# Fitting a minibinder to an SDR family oxidoreductase

The surface we are looking at is a beta strand with helices on either side, part of an SDR family oxidoreductase from Bacillota. An 85-residue minibinder covers it, laying a strand alongside the target's strand and a helix against one of its helices. Every complex here is a computer model, and every binding outcome is a prediction drawn from those models rather than a measurement.

The target sequence: MKQQRSGKIINVASVAGYVPLFVVQPHYSAGKAAVISLTKTLALELASYGITVNAIAPGYIGTVNWDAYFQKQISDLKKKVPLGRIGTTEDCAKVIEFLATDLSDYLTGQTIKVDGGLLELNPSSASTGSYQV

The starting binder: MRKLREERRRAPGGEERIIHYELNVDGKPTVLVVQFLPGPSTDPLDLYPDDVLVIIHNFPGSDDPAERAFQQRLAERVLERLARR

Predicted structure:
């Protein structure tokens, strides 16, 4: 029986697990919040096996179906994202690749927001950050 | 890169789908497991082979076709990126 293991577990949560964003079904947000909490619990339980457990929390991510259906809403959504664009599946996959390789060996129990700054940043604050009134 | 097997099994909240791939990541034999779960699971995490293991848990959580398409496309992009390393 093997006495030591290594491994990378990556869960897919959502920014909806942190805050109510636009109209989503309540159980979706609740489920994604549970994923964020479970990431921490599993990280603690599996650390002694050399296994890391992390998550990504995607923000607004475009798909072929999503883009075709919500073109005019996309312009409004871009304005809410500090990086000024809707994310892609490649944006998410790059972060998962980071979490799946040795580049992240000392990260566990973490959820990385892949949201272009949506949740934590305010573009208006950035333009006024050096002036206090 | 080789798809080893695909399983479907009953889980709380519906059916889960599990796909196993064998590939090399940075020159190391690696098993990549992609699990599409109907929602967050309290089931014990299945421990797979003793070799290097990467597990990606996707939680589609709904019947929304756009969410399912996103989860599937994400898994494909991750697989492609890891296989190229």
């Amino acid at each position: 029986m093997k006495q030591q293991r290594s491994g990378k577990i990556i869960n897919v949560a959502s920014v909806a697990g942190y805050v109510p964003l636009f109209v989503v079904q309540p159980h979706y947000s609740a489920g994604k919040a549970a994923v964020i909490s479970l990431t921490k619990t599993l990280a603690l339980e599996l650390a002694s096996y050399g296994i890391t457990v992390n998550a990504i929390a995607p923000g607004y991510i475009g798909t072929v179906n999503w883009d075709a259906y919500f073109q005019k809403q996309i312009s409004d959504l871009k304005k809410k994202v500090p990086l000024g664009r809707i994310g892609t599946t490649e944006d998410c996959a790059k972060v998962i690749e980071f979490l799946a390789t040795d580049l992240s060996d000392y990260l566990t129990g973490q959820t990385i927001k892949v949201d272009g700054g949506l949740l934590e940043l305010n573009p208006s604050s950035a333009s006024t950050g050096s002036y206090q009134v | 890169m080789r798809k080893l097997r695909e399983e479907r099994r009953r889980a709380p909240g519906g059916e889960e789908r599990i796909i196993h791939y064998e590939l090399n990541v940075d020159g190391k034999p690696t098993v990549l497991v992609v699990q599409f779960l109907p929602g967050p699971s309290t089931d014990p995490l299945d421990l797979y082979p003793d070799d290097v293991l990467v597990i990606i848990h996707n939680f589609p959580g709904s019947d929304d076709p756009a969410e399912r398409a996103f989860q599937q496309r994400l898994a494909e992009r991750v697989l492609e990126r890891l296989a190229r390393r």

Each mutant carries one or more swaps in the binder and is compared with the best design so far.

## 1. L74F

We begin on the binder's second helix, where Leu74 nestles among the target's Val12, Cys92, Ala93 and Ile96. L74F is expected to weaken the complex greatly. The phenylalanine reaches the target's Ile56 but leaves Ala93, and some backbone hydrogen bonds between the strands disappear. The ring is probably too bulky for this hydrophobic patch.

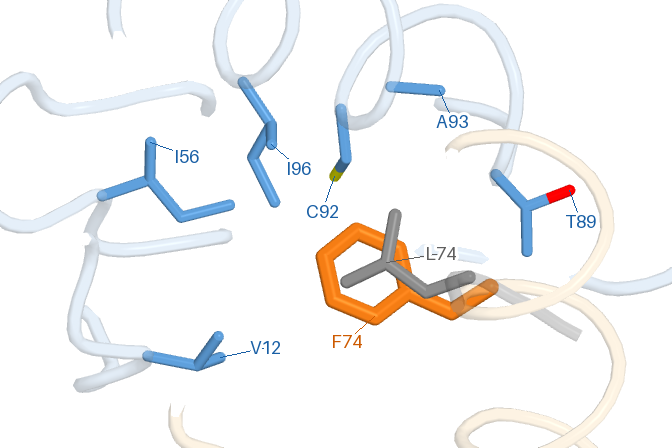
L74F among the target's Val12, Ile56, Cys92, Ala93 and Ile96, with the old side chain gray, the new one orange and target residues blue. In every panel, a dashed line is a polar contact in that particular model; the discussion ignores those that don't recur across predictions.

## 2. L74Y/R77Y/R85N

Along with Leu74, this mutant changes Arg77, which grazes the target's Thr89, Glu90 and Ala93, and Arg85, which forms a salt bridge with its Glu97. By the model's reckoning, it is a far weaker binder. No reliable pose emerges. Another ring at position 74 is a suspect, but we cannot separate the swaps.

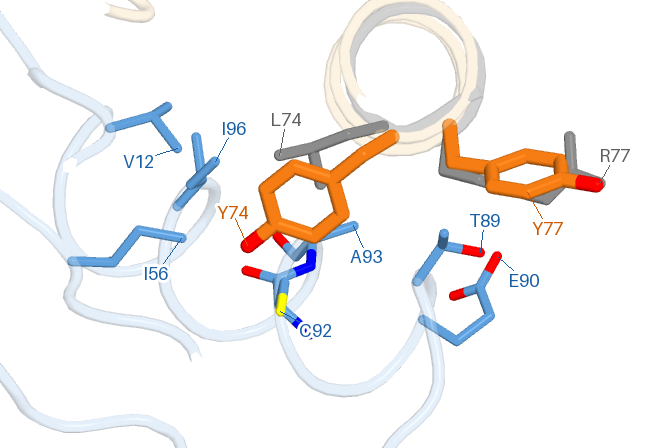
L74Y/R77Y laid onto the earlier pose, near the target's Val12, Glu90, Ala93 and Ile96.

## 3. S41N

Ser41, in a binder loop, just brushes the target's Leu38. The predicted outcome for S41N is a gain, and we carry it forward. Asn41 has no lasting partner on the target. The binder's Phe59 picks up the target's Gly31, while the same strand hydrogen bonds vanish as with L74F. These contacts do not explain the improvement.

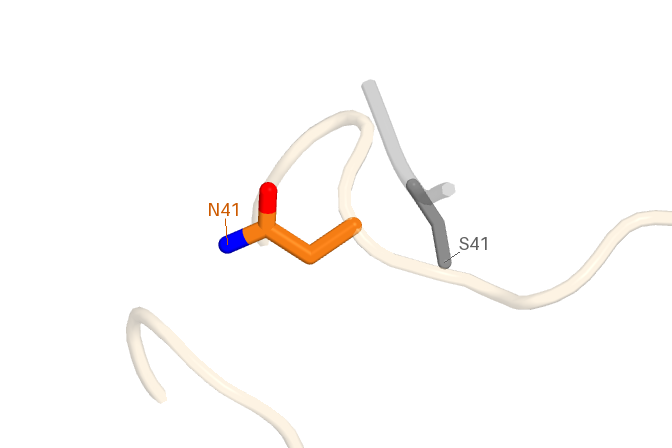
S41N, with no target residue close enough to draw.

## 4. R81L

Arg81, on the binder's second helix, lies against the target's Ala93 and Lys94 and forms salt bridges with its Glu90 and Glu97. With the best design so far as the baseline, R81L lowers predicted affinity. Leucine keeps most of the packing, but it cannot pair with a glutamate, and that is the likely cost.

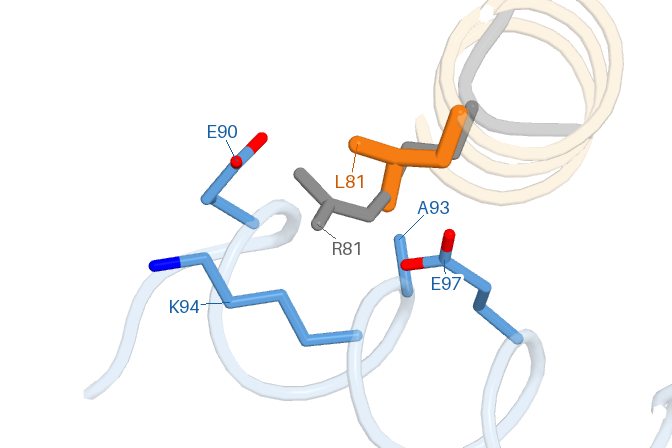
R81L beside the target's Glu90, Ala93, Lys94 and Glu97.

## 5. I55P/F70Y/R85L

The binder's strand residue Ile55 makes backbone hydrogen bonds to the target's Ile10 and Val12. Phe70 rests on the target's Pro58, Ile61, Thr89 and Cys92, and Arg85 pairs with its Glu97. With these swaps in place, the design is expected to bind much worse. The strand bonds at position 55 go, the tyrosine touches less, and the salt bridge is lost. Proline lacks a backbone NH and suits strand pairing poorly, though any of the swaps could contribute.

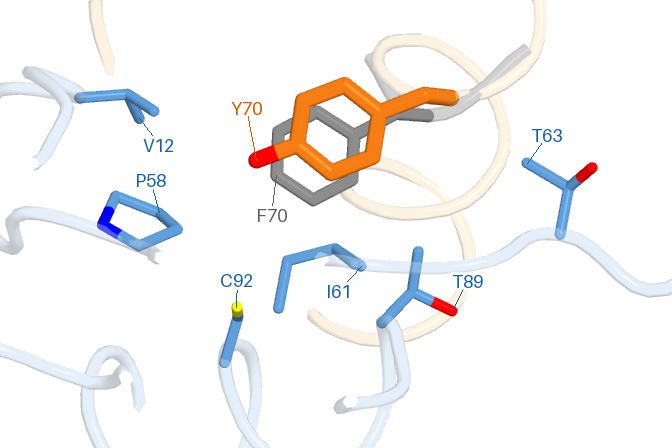
F70Y near the target's Pro58, Ile61, Thr89 and Cys92.

## 6. L45K

Leu45, in the binder's first helix, has no consistent target contact at this stage. L45K is expected to weaken the complex. Yet the lysine reaches the target's Leu46 and forms a salt bridge with its Glu45. An exposed charge pair may not repay the cost of displacing water and holding a flexible side chain still.

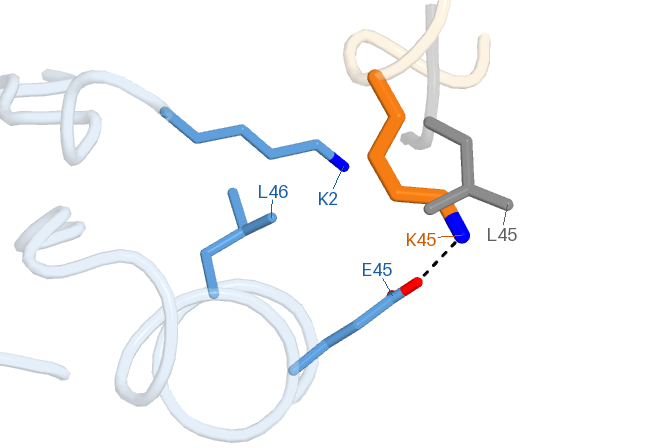
L45K with the target's Lys2, Glu45 and Leu46.

## 7. D50P/H57I/R81L

The binder's loop residue Asp50 makes a backbone hydrogen bond to the target's Gln4. His57, on the strand, hydrogen-bonds to the target's Asn11 and Lys32 and touches its Val35, while Arg81 bridges to its Glu90 and Glu97. By the model's reckoning, this mutant is a stronger binder, and it becomes the best design so far.

Pro50 gives up the Gln4 bond, Leu81 gives up the salt bridges, and the pose shifts. Ile57 now sits on the target's Ile96, Ile55 meets its Ala100, and Val54 pairs with its Lys8 backbone. The strand seems to have changed register, turning hydrophobic side chains toward the target's helix. R81L fared worse alone, so the benefit presumably comes from the other swaps or from the combination.

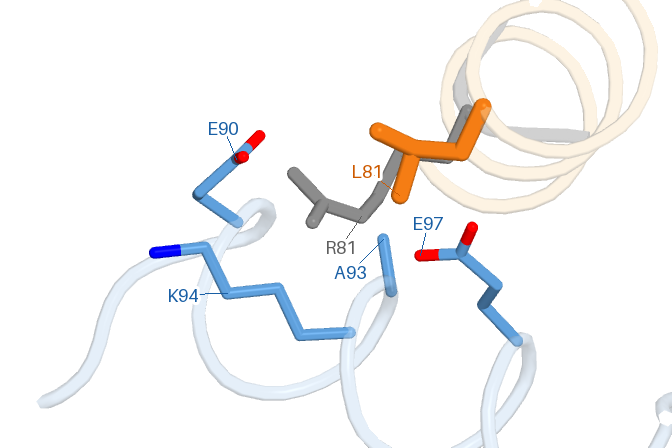
R81L next to the target's Glu90, Ala93, Lys94 and Glu97.

## 8. T42L/E67D/L82H

In the binder's first helix, Thr42 skims the target's Asn11 and Leu42. In the second, Glu67 hydrogen-bonds to the target's Tyr28 and pairs with its Lys32, and Leu82 covers its Ala100. The predicted outcome is a large loss, and the model cannot place the binder with confidence. Aspartate may fall short of its partners, or histidine may be too polar for a leucine's place, but no swap is isolated.

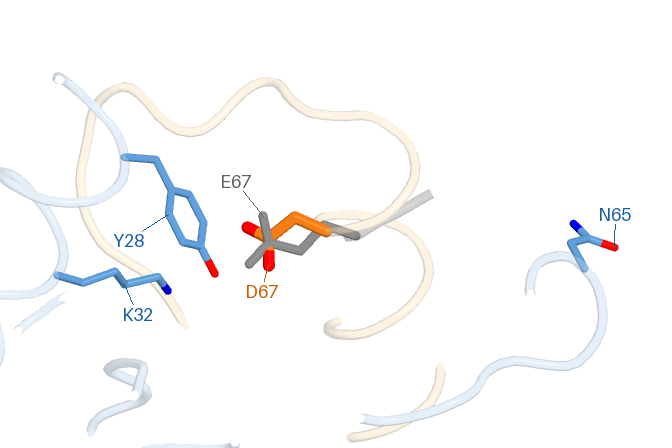
E67D near the target's Tyr28, Lys32 and Asn65.

## 9. R73A

Arg73, on the binder's second helix, makes only glancing contact with the target's Val64 and Thr89. Against the best design so far, R73A raises predicted affinity, so we keep it. The alanine hardly meets the target. Elsewhere, the binder's Pro40 moves from the target's Ala34 to its Asn11 and Leu38, and Thr42 settles on its Ile9. Trimming a long, little-used side chain may let the binder seat better.

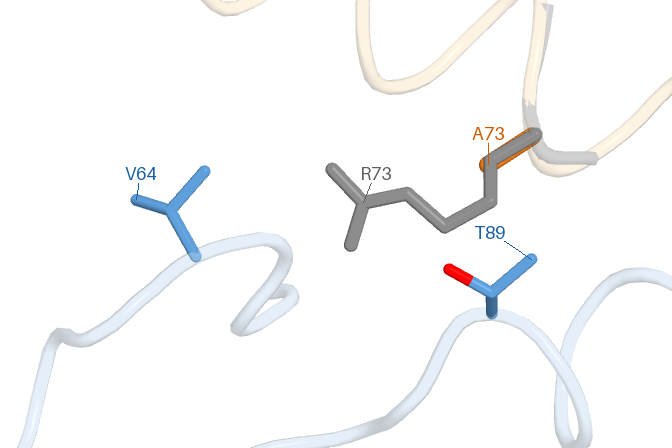
R73A beside the target's Val64 and Thr89.

## 10. V52E

Val52, in the loop leading into the binder's strand, makes a backbone hydrogen bond to the target's Arg5. With V52E in place, the design is expected to bind worse. The glutamate finds no stable partner, and the binder's Pro40 and Thr42 lose their recent contacts. Perhaps valine helps hold the loop's shape.

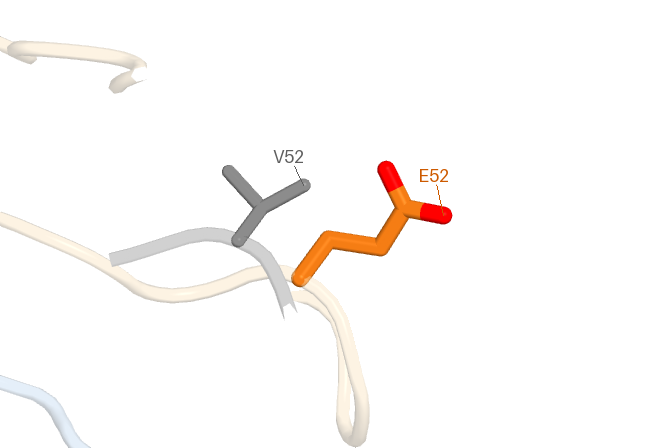
V52E, with the old binder laid onto the new pose and no target residue near enough to draw.

## 11. Y48T/I57Q/L81Y

The binder's Tyr48 makes a backbone hydrogen bond to the target's Arg5, Ile57 sits on its Ile96, and Leu81 spans its Ala93, Lys94 and Glu97. Together, the swaps are expected to weaken the complex greatly. Thr48 loses its bond, Tyr81 leaves Ala93, and the pose shifts. Gln57 turns to the target's Lys32 and Val35, much as histidine did. A polar residue here may favor the earlier strand register, though the other swaps could share the blame.

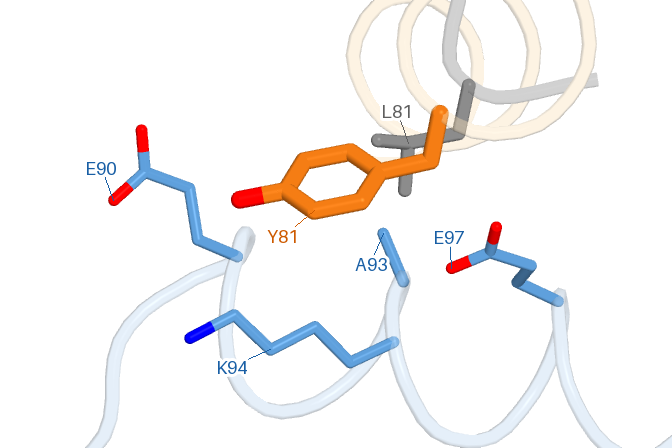
L81Y beside the target's Glu90, Ala93, Lys94 and Glu97.

## 12. I57W/N58I/R85G

Next to Ile57, the binder's Asn58 pairs with the backbone of the target's Ile10 and Val12 and hydrogen-bonds to its Asn11. Arg85 still holds the target's Glu97. By the model's reckoning, this mutant is a far weaker binder. Trp57 keeps Ile96 and adds Ile10, and Ile58 keeps the backbone pairing but loses Asn11. Gly85 lets go of the target. The missing polar contacts and the tryptophan's bulk are all possible causes.

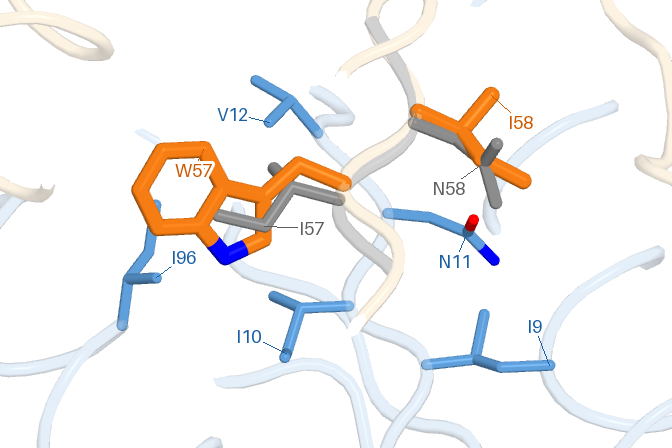
I57W/N58I along the target's Ile9, Ile10, Asn11, Val12 and Ile96.

## 13. A66D

Ala66, on the binder's second helix, makes no regular contact with the target. The predicted outcome for A66D is a loss. The aspartate just reaches the target's Asn65, while the binder's Thr42 slips off the target's Ile9 and Leu42. The local contacts offer no clear reason for this.

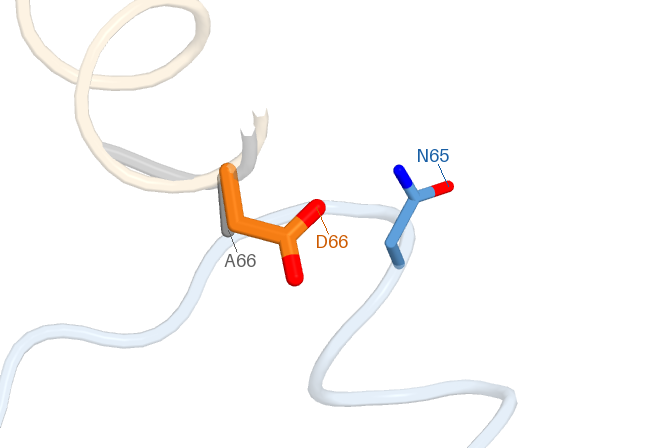
A66D near the target's Asn65.

## 14. P49I/F70V/L74A

The binder's loop residue Pro49 lightly touches the target's Arg5. Phe70 lies on the target's Ile61, Thr63 and Cys92, and Leu74 on its Thr89, Cys92, Ala93 and Ile96. From the current baseline, these swaps sharply lower predicted affinity. No dependable pose is found. Shrinking both helix residues probably leaves the patch underfilled, although P49I may also matter.

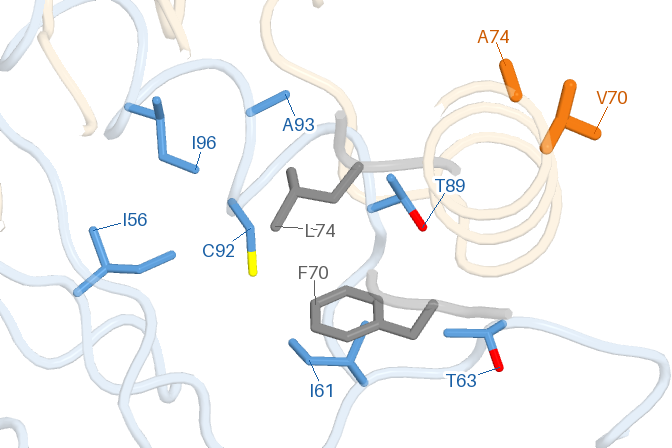
F70V/L74A laid onto the earlier pose, facing the target's Ile61, Thr63, Cys92, Ala93 and Ile96.

## 15. Y48E

We return to the binder's Tyr48 and its backbone hydrogen bond to the target's Arg5. With Y48E in place, the design is expected to bind worse. The bond disappears, and the glutamate forms no salt bridge to replace it. Threonine lost this bond too, so tyrosine may help position the loop.

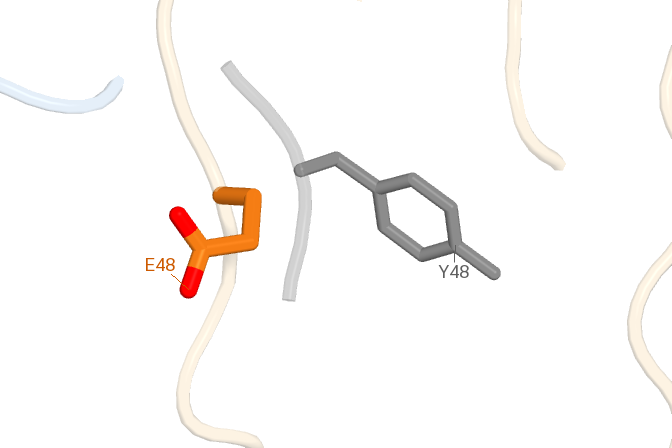
Y48E, with no target residue within drawing range.

## 16. P40E

Pro40, in a binder loop, is tucked against the target's Asn11 and Leu38. P40E is expected to weaken the complex greatly. The glutamate keeps neither contact, and the binder's Thr42 and Leu45 lose contacts as well. Proline's rigid, nonpolar ring probably both fits this spot and steadies the helix that follows.

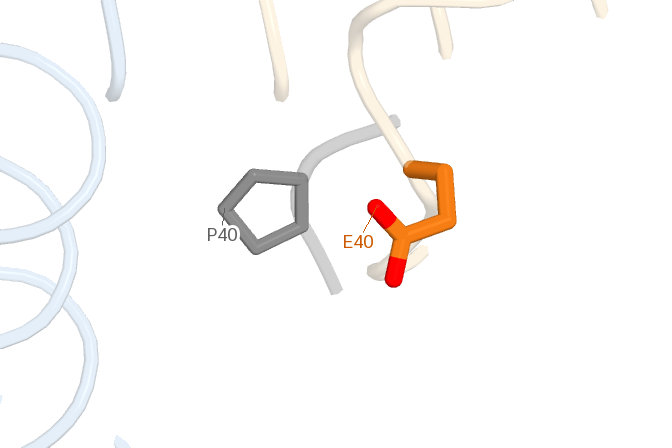
P40E, with the old binder laid onto the new pose and no target residue close enough to show.

## 17. I55E

Ile55, on the binder's strand, rests against the target's Ala100. By the model's reckoning, I55E makes a far weaker binder. The pose shifts, and Glu55 touches the target's Asn11 and pairs with the backbone of its Ile10 and Val12, as Ile55 did in the earlier register. A charge likely cannot sit comfortably against Ala100, so the strand rearranges.

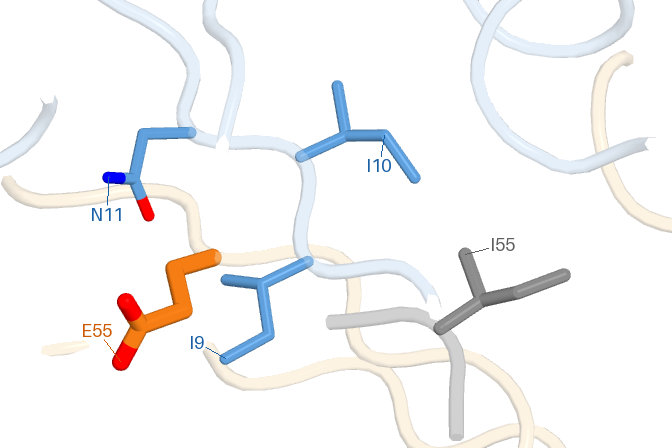
I55E by the target's Ile9, Ile10 and Asn11, with the old binder laid onto the new pose.

## What this target wants

The best design overall is the one from mutant 9. It carries S41N/D50P/H57I/R73A/R81L and is predicted, in a confidently modelled pose, to bind far better than the starting binder.

Its sequence: MRKLREERRRAPGGEERIIHYELNVDGKPTVLVVQFLPGPNTDPLDLYPPDVLVIIINFPGSDDPAERAFQQALAERVLELLARR

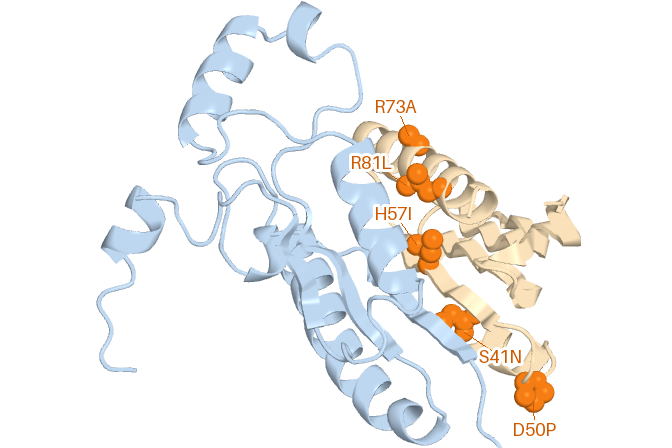
The final complex, with the target pale blue, the binder pale orange and the side chains that differ from the start as orange spheres.

The predictions favor a binder strand whose Val54, Ile56 and Asn58 pair with the target's backbone from Ser6 to Val12. Between them, binder positions 55 and 57 want aliphatic side chains facing the target's Ala100 and Ile96.

On the binder's second helix, the models favor Phe70 and Leu74 for the patch around the target's Cys92, and a small residue at 73. Leucine at 81 appears in the best design, but only alongside its companion swaps. At the margins, the binder's Glu67, Arg77 and Arg85 meet the target's Lys32, Glu90 and Glu97, though none of these pairs is tested alone.

Around the binder's first helix, the predictions favor keeping Pro40 against the target's Leu38, and Tyr48 and Val52 by its Arg5. They argue against an aromatic ring at binder position 74 and against new charges at 40, 45, 48, 52, 55 and 66, even where an opposite charge lies close by.